A minibinder against a Gat-family PTS system IIB component

The target, a Gat-family PTS system IIB component from Eubacteriaceae, poses a problem of mixed chemistry. Its site combines threonine hydroxyls, backbone groups and basic side chains with small nonpolar patches. A binder has to cover the nonpolar surface while compensating polar groups for the water they lose.

Target sequence: MAKKILVACGTAIATSTVVAKKIEKICKEKGIDCMTVQCKASEALSKAKTLKPDVIVSTTQIPEGSGVPVINGRSFLTGVKLQETIDELMEVLGK

Starting binder, a helical protein of 89 residues: SNKEFIKELVESGNLKNMLIFVEEHRGINEDLPEAERKQALEQAQEMADDLEEIIKRLKKKGDKKFDKLIKEAEELLKKYKKLIKKLNQ

Backbone model:
């Protein structure tokens, strides 16, 4: 059973793809079967209702109320606080 | 540890990824919707803050082998500041 990760972006689509690929690599290294789906931050809540992801990783603010854990994706780009963010992601995904 | 952070920075290409963000917004014109402008501005500011942290950690090591990387990061920060100024207009 694959974990579903919704990657939400603002105006930075190519940047969001980098985040999604980094997450997939980390999941593979940790032995977690996952899939990523990208969307605009403005569509994140509605997309979450249909996709029912296990987690949302967003590089910009999204509205509250998704019913799904939301993780700040900036660390996957910059490396700042990266291990802390990876730990948070793994905890959400059930390790 | 700071040593692990710098190793990851070098191996993962974080500066290259952060440059992609700047290049993605290089052609931004005055027609960008206000909501998207505010989102881009917020993200740019957060990325720049992280870049300043990266520069600080690299300089803290005091190792000359990072001088080129520090210069690259500082040039990138200048690009972020220009983008932020443009987005604030």
């Amino acid at each position: 059973m694959a974990k579903k990760i919704l990657v939400a972006c603002g105006t930075a689509i190519a940047t969001s793809t980098v985040v999604a690929k980094k997450i997939e690599k980390i999941c593979k290294e940790k032995g977690i079967d996952c899939m990523t789906v990208q969307c605009k931050a403005s569509e994140a809540l509605s997309k979450a209702k249909t996709l029912k992801p296990d987690v949302i990783v967003s590089t910009t603010q999204i509205p509250e109320g998704s019913g799904v854990p939301v993780i700040n994706g900036r660390s996957f780009l910059t490396g700042v606080k990266l291990q802390e963010t990876i730990d948070e992601l793994m905890e959400v995904l059930g390790k | 540890s700071n040593k692990e952070f710098i190793k990851e920075l070098v191996e993962s290409g974080n500066l290259k990824n952060m440059l992609i963000f700047v290049e993605e917004h290089r052609g931004i014109n005055e027609d960008l919707p206000e909501a998207e402008r505010k989102q881009a501005l917020e993200q740019a500011q957060e990325m720049a803050d992280d870049l300043e942290e990266i520069i600080k950690r690299l300089k803290k090591k005091g190792d000359k082998k990072f001088d080129k990387l520090i210069k690259e990061a500082e040039e990138l920060l200048k690009k972020y500041k220009k983008l932020i100024k443009k987005l604030n207009q």

All structures here are computed, and every binding outcome is a prediction drawn from them, not a measurement. Each variant is made from the best design so far, called the reference, and all mutations are in the binder.

1. M18Y+E24Y alters two residues of helix 2. M18 rests on target T78, while E24 hydrogen-bonds to the backbone of target I13, A14 and T15 and to the T15 hydroxyl. Once the tyrosines are introduced, the design is predicted to bind far more weakly. No reliable bound arrangement emerges. The rings may be too bulky, although their effects cannot be separated.

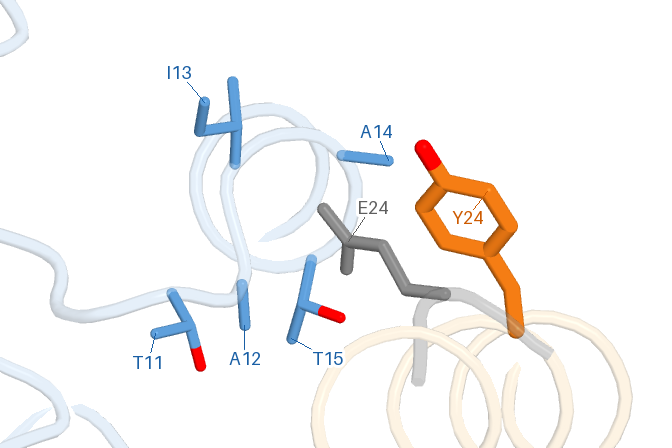
E24Y overlaid on the reference pose near target T11 to T15, with the old side chain gray, the new one orange and target residues blue. Here and below, any dashes link polar atoms that lie close in one sampled model; the text counts only contacts that most of the models share.

2. Q39R+E46R lies in helix 3, where Q39 grazes target G10, A41, T60 and Q61, and E46 forms a salt bridge with target R74. Introduced into the reference, the pair produces a loss in predicted binding. R39 settles against target G10, A41 and T60, but R46 puts a positive charge beside target R74, making repulsion a likely cause.

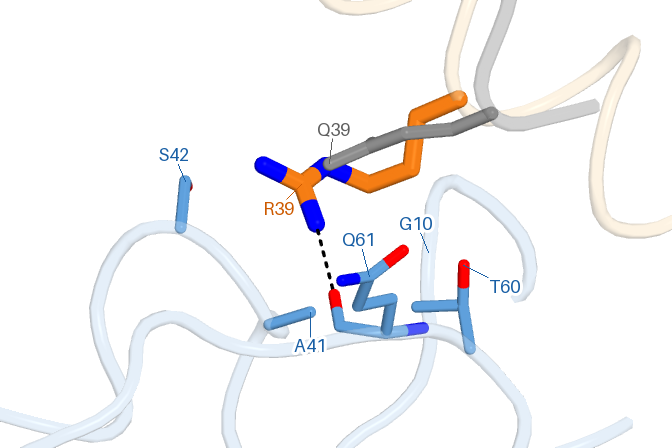
Q39R with target G10, A41, T60 and Q61.

3. I20R+E42D+E46R changes I20, which lies against target A14, E42, which skims target T60 and Q61, and again the partner of target R74. Predicted binding after these mutations is much weaker. R20 keeps its contact and D42 hydrogen-bonds to target T60 and Q61. However, R46 again faces a like charge and binder E24 loses hydrogen bonds to target I13 and T15, costs that may outweigh the gains.

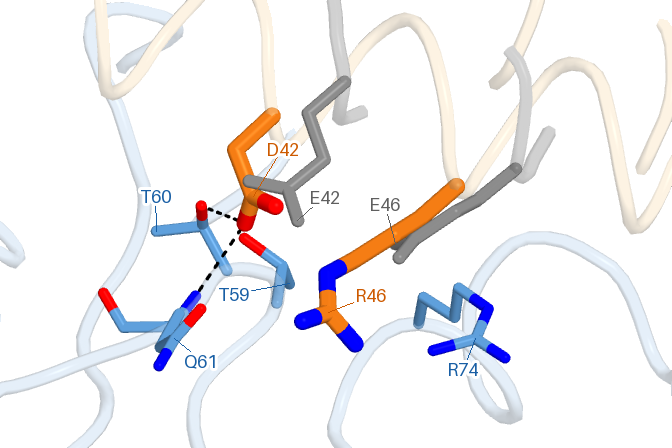
E46R and E42D with target T59, T60, Q61 and R74.

4. S12T+Q39T replaces two marginal contacts, S12 in helix 1 near target K22, and Q39 near target T60. With both threonines in place, the design becomes a weaker binder in the model. T12 stays marginal and T39 lies against target T60, while binder N14 loses contact with target L77 and binder E24 loses its bond to the target T15 hydroxyl. Branching close to the backbone may suit these helical positions poorly.

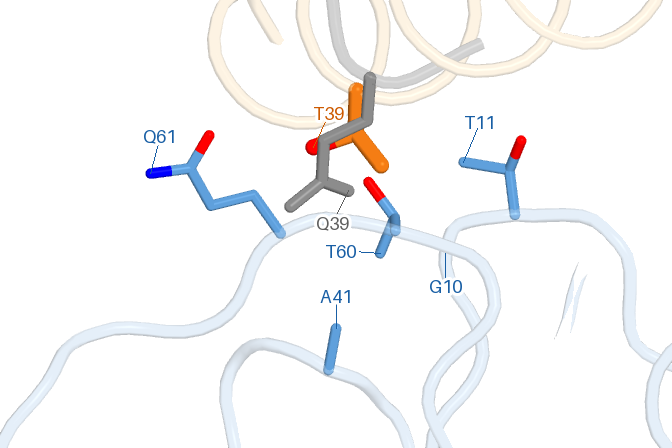
Q39T with target G10, A41, T60 and Q61.

5. Q43N+E53R shortens Q43, loosely in touch with target A12, T15 and T59, and reverses the charge of E53, which meets target V80 farther along helix 3. In the reference, these changes produce a large computed loss of binding. The binder cannot be placed with confidence, so no contacts explain the result.

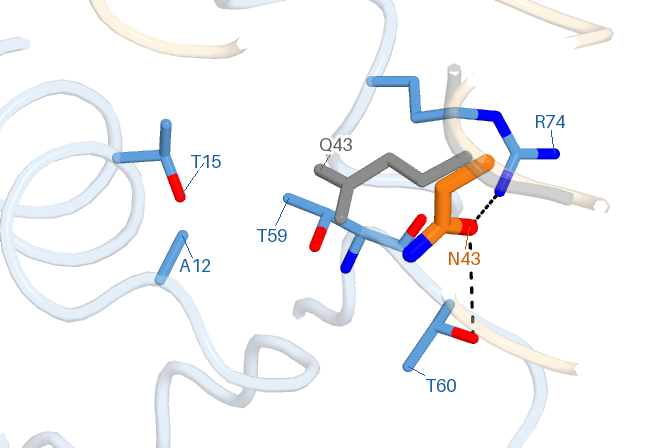
Q43N with target A12, T15, T59 and T60.

6. N17D+L41A+E42K changes N17 in helix 2, which leans on target V18. In helix 3, L41 has no lasting target contact and E42 only brushes target T60 and Q61. Binding after this combination is predicted to be stronger, and the variant becomes the reference. D17 still meets target V18 and forms a salt bridge with target K22, which binder E8 gives up. Binder A41 and K42 remain peripheral, so the new charge pair is a plausible source of the gain, though it is not tested alone.

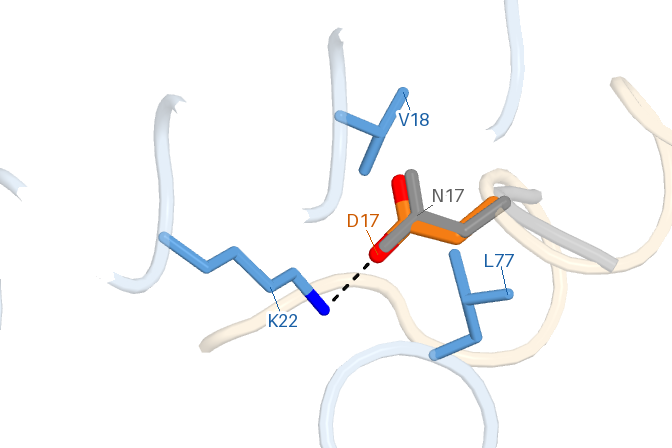
N17D with target V18, K22 and L77.

7. E24D+E53F shortens the glutamate that reaches the target backbone around A14 and puts a ring in place of the one beside target V80. Once both are introduced, the design is expected to bind far less tightly. No dependable complex is found. Aspartate may hold its charge at an awkward distance, or phenylalanine may fit poorly.

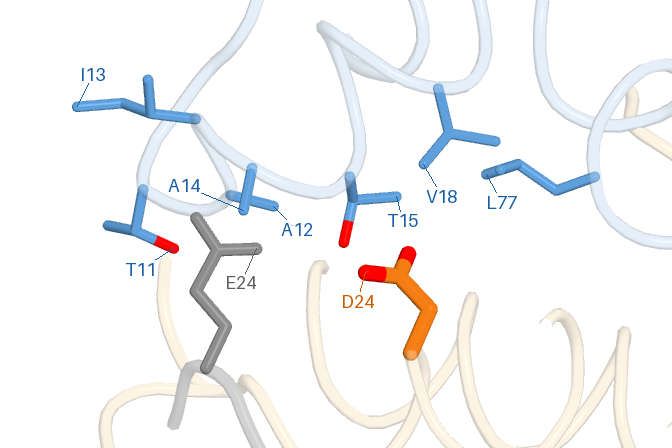
E24D overlaid on the reference pose near target T11 to T15, V18 and L77.

8. E8Q+D17E+M18S affects E8 against target L82, D17 against target V18 and K22, and M18 against target T78. Brought into the reference, the set causes a large drop in predicted binding. The bound geometry is uncertain. A displaced carboxylate at position 17 and lost nonpolar surface at position 18 are both possible causes.

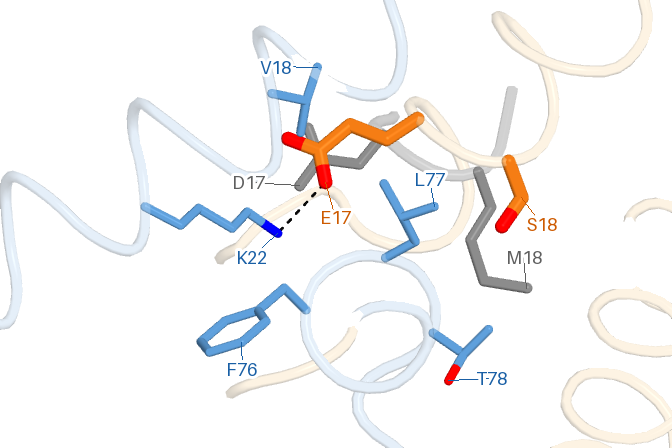
D17E and M18S with target V18, K22, L77 and T78.

9. H25E+D50Y replaces H25, a hydrogen-bond partner of target T11, and D50 in helix 3, which pairs with target R74, hydrogen-bonds to target T78 and touches target V80. Modelled binding afterward is much weaker, with no well-defined complex. Tyrosine cannot form the salt bridge, which probably matters, although H25E may contribute.

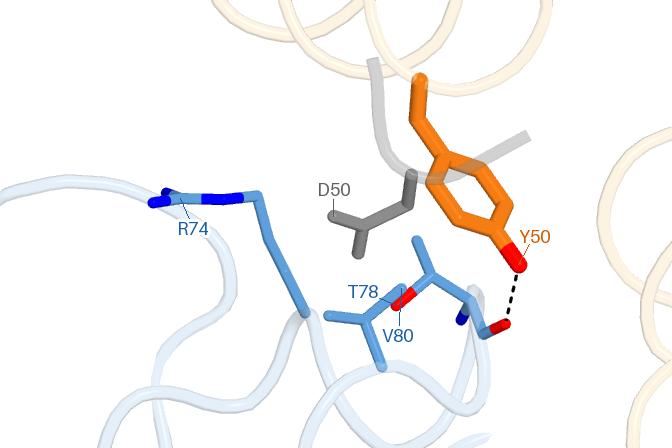
D50Y with target R74, T78 and V80.

10. N14E+L32M+E36I changes N14, which lies against target L77 and T78 and hydrogen-bonds to the L77 backbone, along with loop residue L32 and helical E36, both touching target T11. With these mutations, the design becomes a weaker binder by prediction. E14 extends to target G79 but lacks the hydrogen bond, perhaps because glutamate has no amide donor. M32 and I36 only graze target T11, a second possible cost.

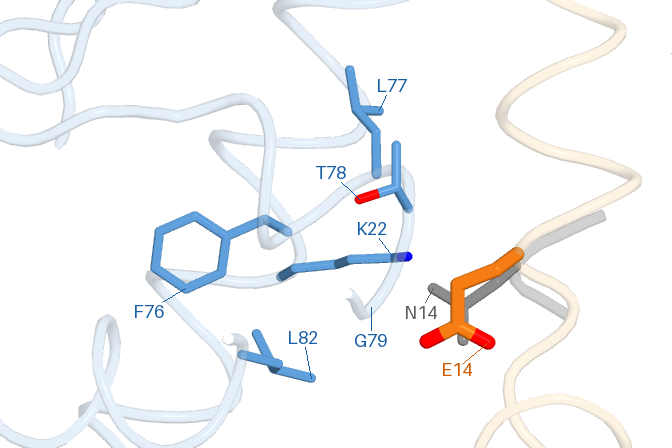
N14E with target L77, T78 and G79.

11. Q39L+K42M+D50N makes two residues on the fringe of target Q61 nonpolar and neutralizes D50, the partner of target R74 and T78. Introduced into the reference, it produces a large loss in computed binding, and no trustworthy placement remains. Since asparagine is close to aspartate in size, the result suggests a need for charge at position 50, with the other mutations as alternative causes.

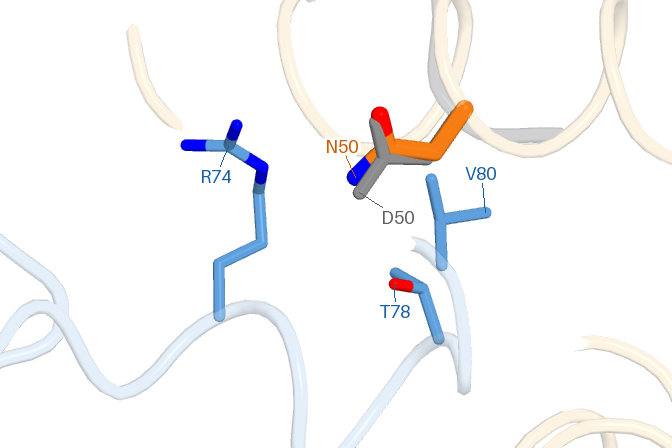
D50N overlaid on the reference pose near target R74, T78 and V80.

12. S12G+Q43D removes a side chain that scarcely reaches target K22 and replaces Q43, now resting on target T59, with a shorter acid. Predicted binding after the pair is stronger, and this variant becomes the reference. The G12 backbone hydrogen-bonds to target K22, D43 hydrogen-bonds to target T60, and binder D17 gains contact with target L77. Glycine may let the lysine approach while aspartate suits the distance to the threonine, and either could account for the gain.

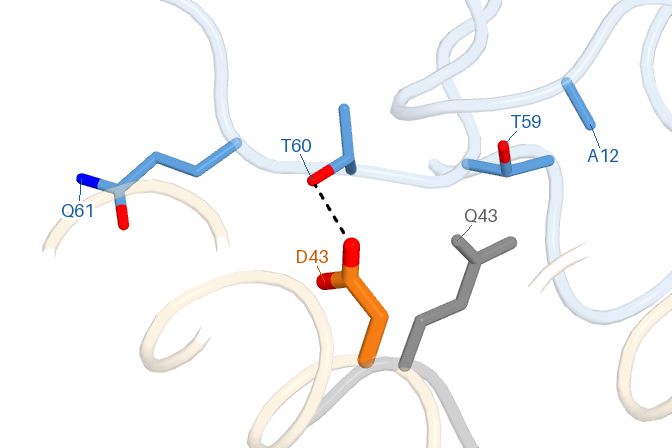
Q43D with target A12, T59, T60 and Q61.

13. E36F+E46G+K82D removes the E46 salt bridge to target R74 and changes two residues that have no persistent target contact in this reference. Once it is introduced, the design is predicted to bind about as tightly as before, and the reference stands. F36 reaches target T11 and the G46 backbone hydrogen-bonds to target R74, while binder G12 loses its bond to target K22. The salt bridge appears dispensable, or at least replaceable.

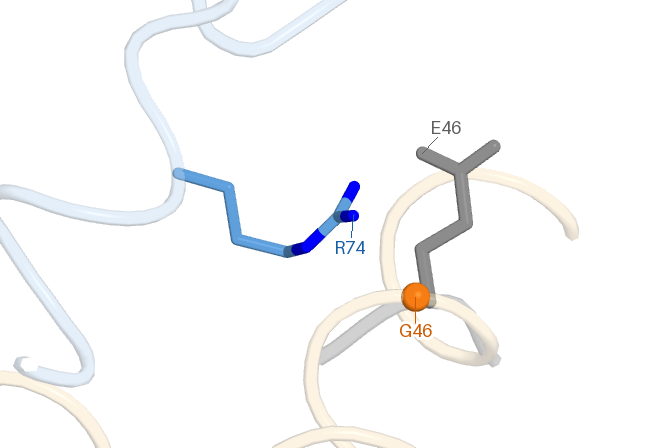
E46G with target R74.

14. E24S+H25Y+E46A replaces three polar partners: E24 of target A14 and T15, H25 of target T11, and E46 of target R74. Added to the reference, it produces essentially no net change in predicted binding and is not kept. The polar bonds give way to simple contacts, S24 with target A12, Y25 with target T11 and A46 with target R74, and binder F21 regains target A12. Packing may compensate, or the original bonds may barely repay the cost of shedding water.

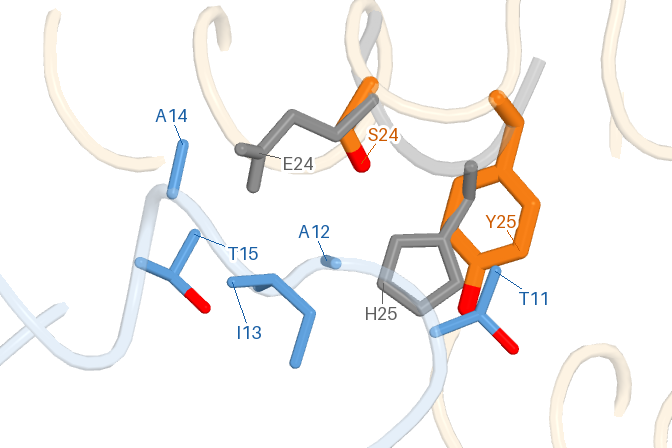
E24S and H25Y with target T11 to T15.

15. D43E+E53R lengthens the acid bonded to target T60 and reverses the charge beside target V80. Binding after these changes is computed to be far weaker. E43 still touches target T60 but hydrogen-bonds to the target G10 backbone instead, and R53 makes no stable contact. Both the redirected bond and the lost packing may contribute.

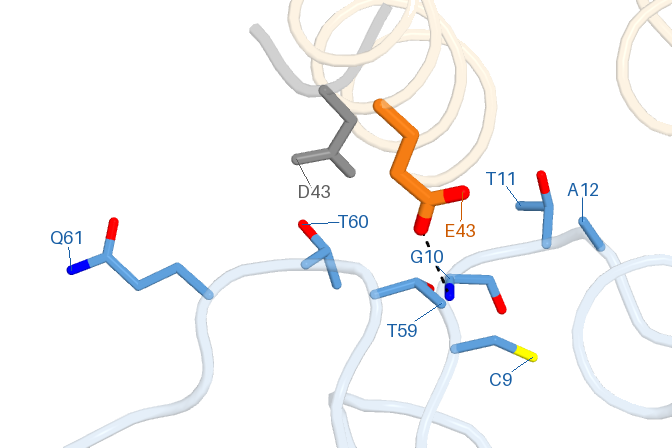
D43E with target G10, T59, T60 and Q61.

16. E24L+E46M+I54T makes the acidic partners of target T15 and R74 nonpolar and puts a smaller, polar residue in place of I54, which covers target V80. With all three introduced, the design becomes a far weaker binder in the model. L24 touches only target A12, M46 lies against target R74, and T54 hardly reaches target V80. Binder D50 also loses its salt bridge, so the decline probably reflects both polar and nonpolar losses.

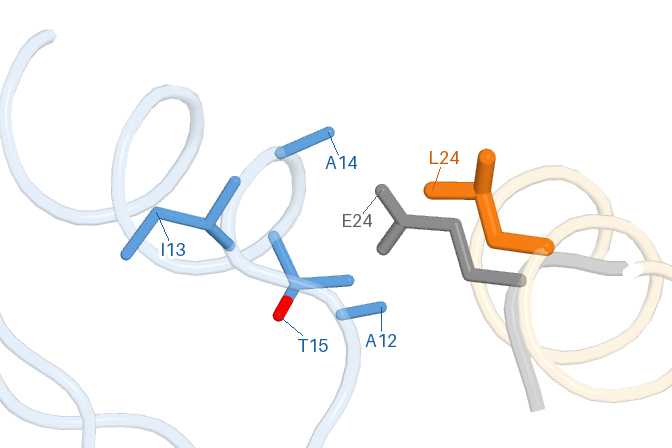
E24L with target A12 to T15.

The best design is variant 12, which carries S12G+N17D+L41A+E42K+Q43D. It is predicted to bind far better than the starting design, and its interface is modelled with confidence.

Final sequence: SNKEFIKELVEGGNLKDMLIFVEEHRGINEDLPEAERKQAAKDAQEMADDLEEIIKRLKKKGDKKFDKLIKEAEELLKKYKKLIKKLNQ

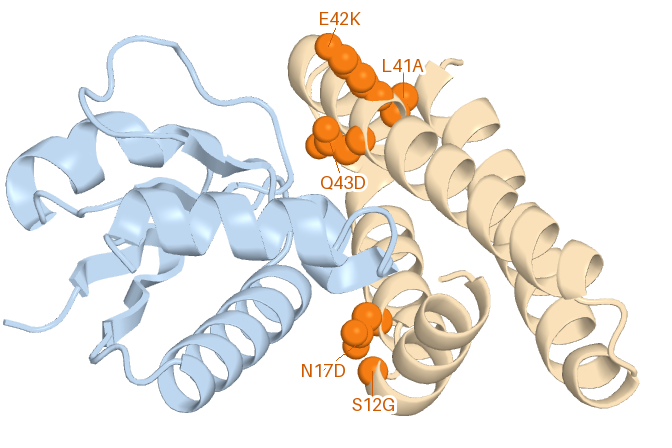
The final complex, with the target pale blue, the binder pale orange and side chains that differ from the start as orange spheres.

The predictions favor short acids facing this target's polar groups: binder D17 at target K22, D43 at target T60, and D50 at target R74 and T78. Binder G12 and N14 add hydrogen bonds to target K22 and the target L77 backbone. Nonpolar side chains complete the modelled interface, with binder I20 and F21 on target A14 and T15, binder M18 and M47 around target T78, and binder F5 and I54 on target V80.

Because the mutations come in groups, advice on single positions is an inference. Binder position 46 appears to tolerate glycine or alanine, whereas arginine there, beside target R74, is disfavored. Position 24 accommodates glutamate or, in one combination, serine, but variants with tyrosine, leucine or aspartate fare badly. The predictions also favor keeping binder M18, Q39, D50, E53 and I54, and avoiding the longer glutamate at positions 17 and 43.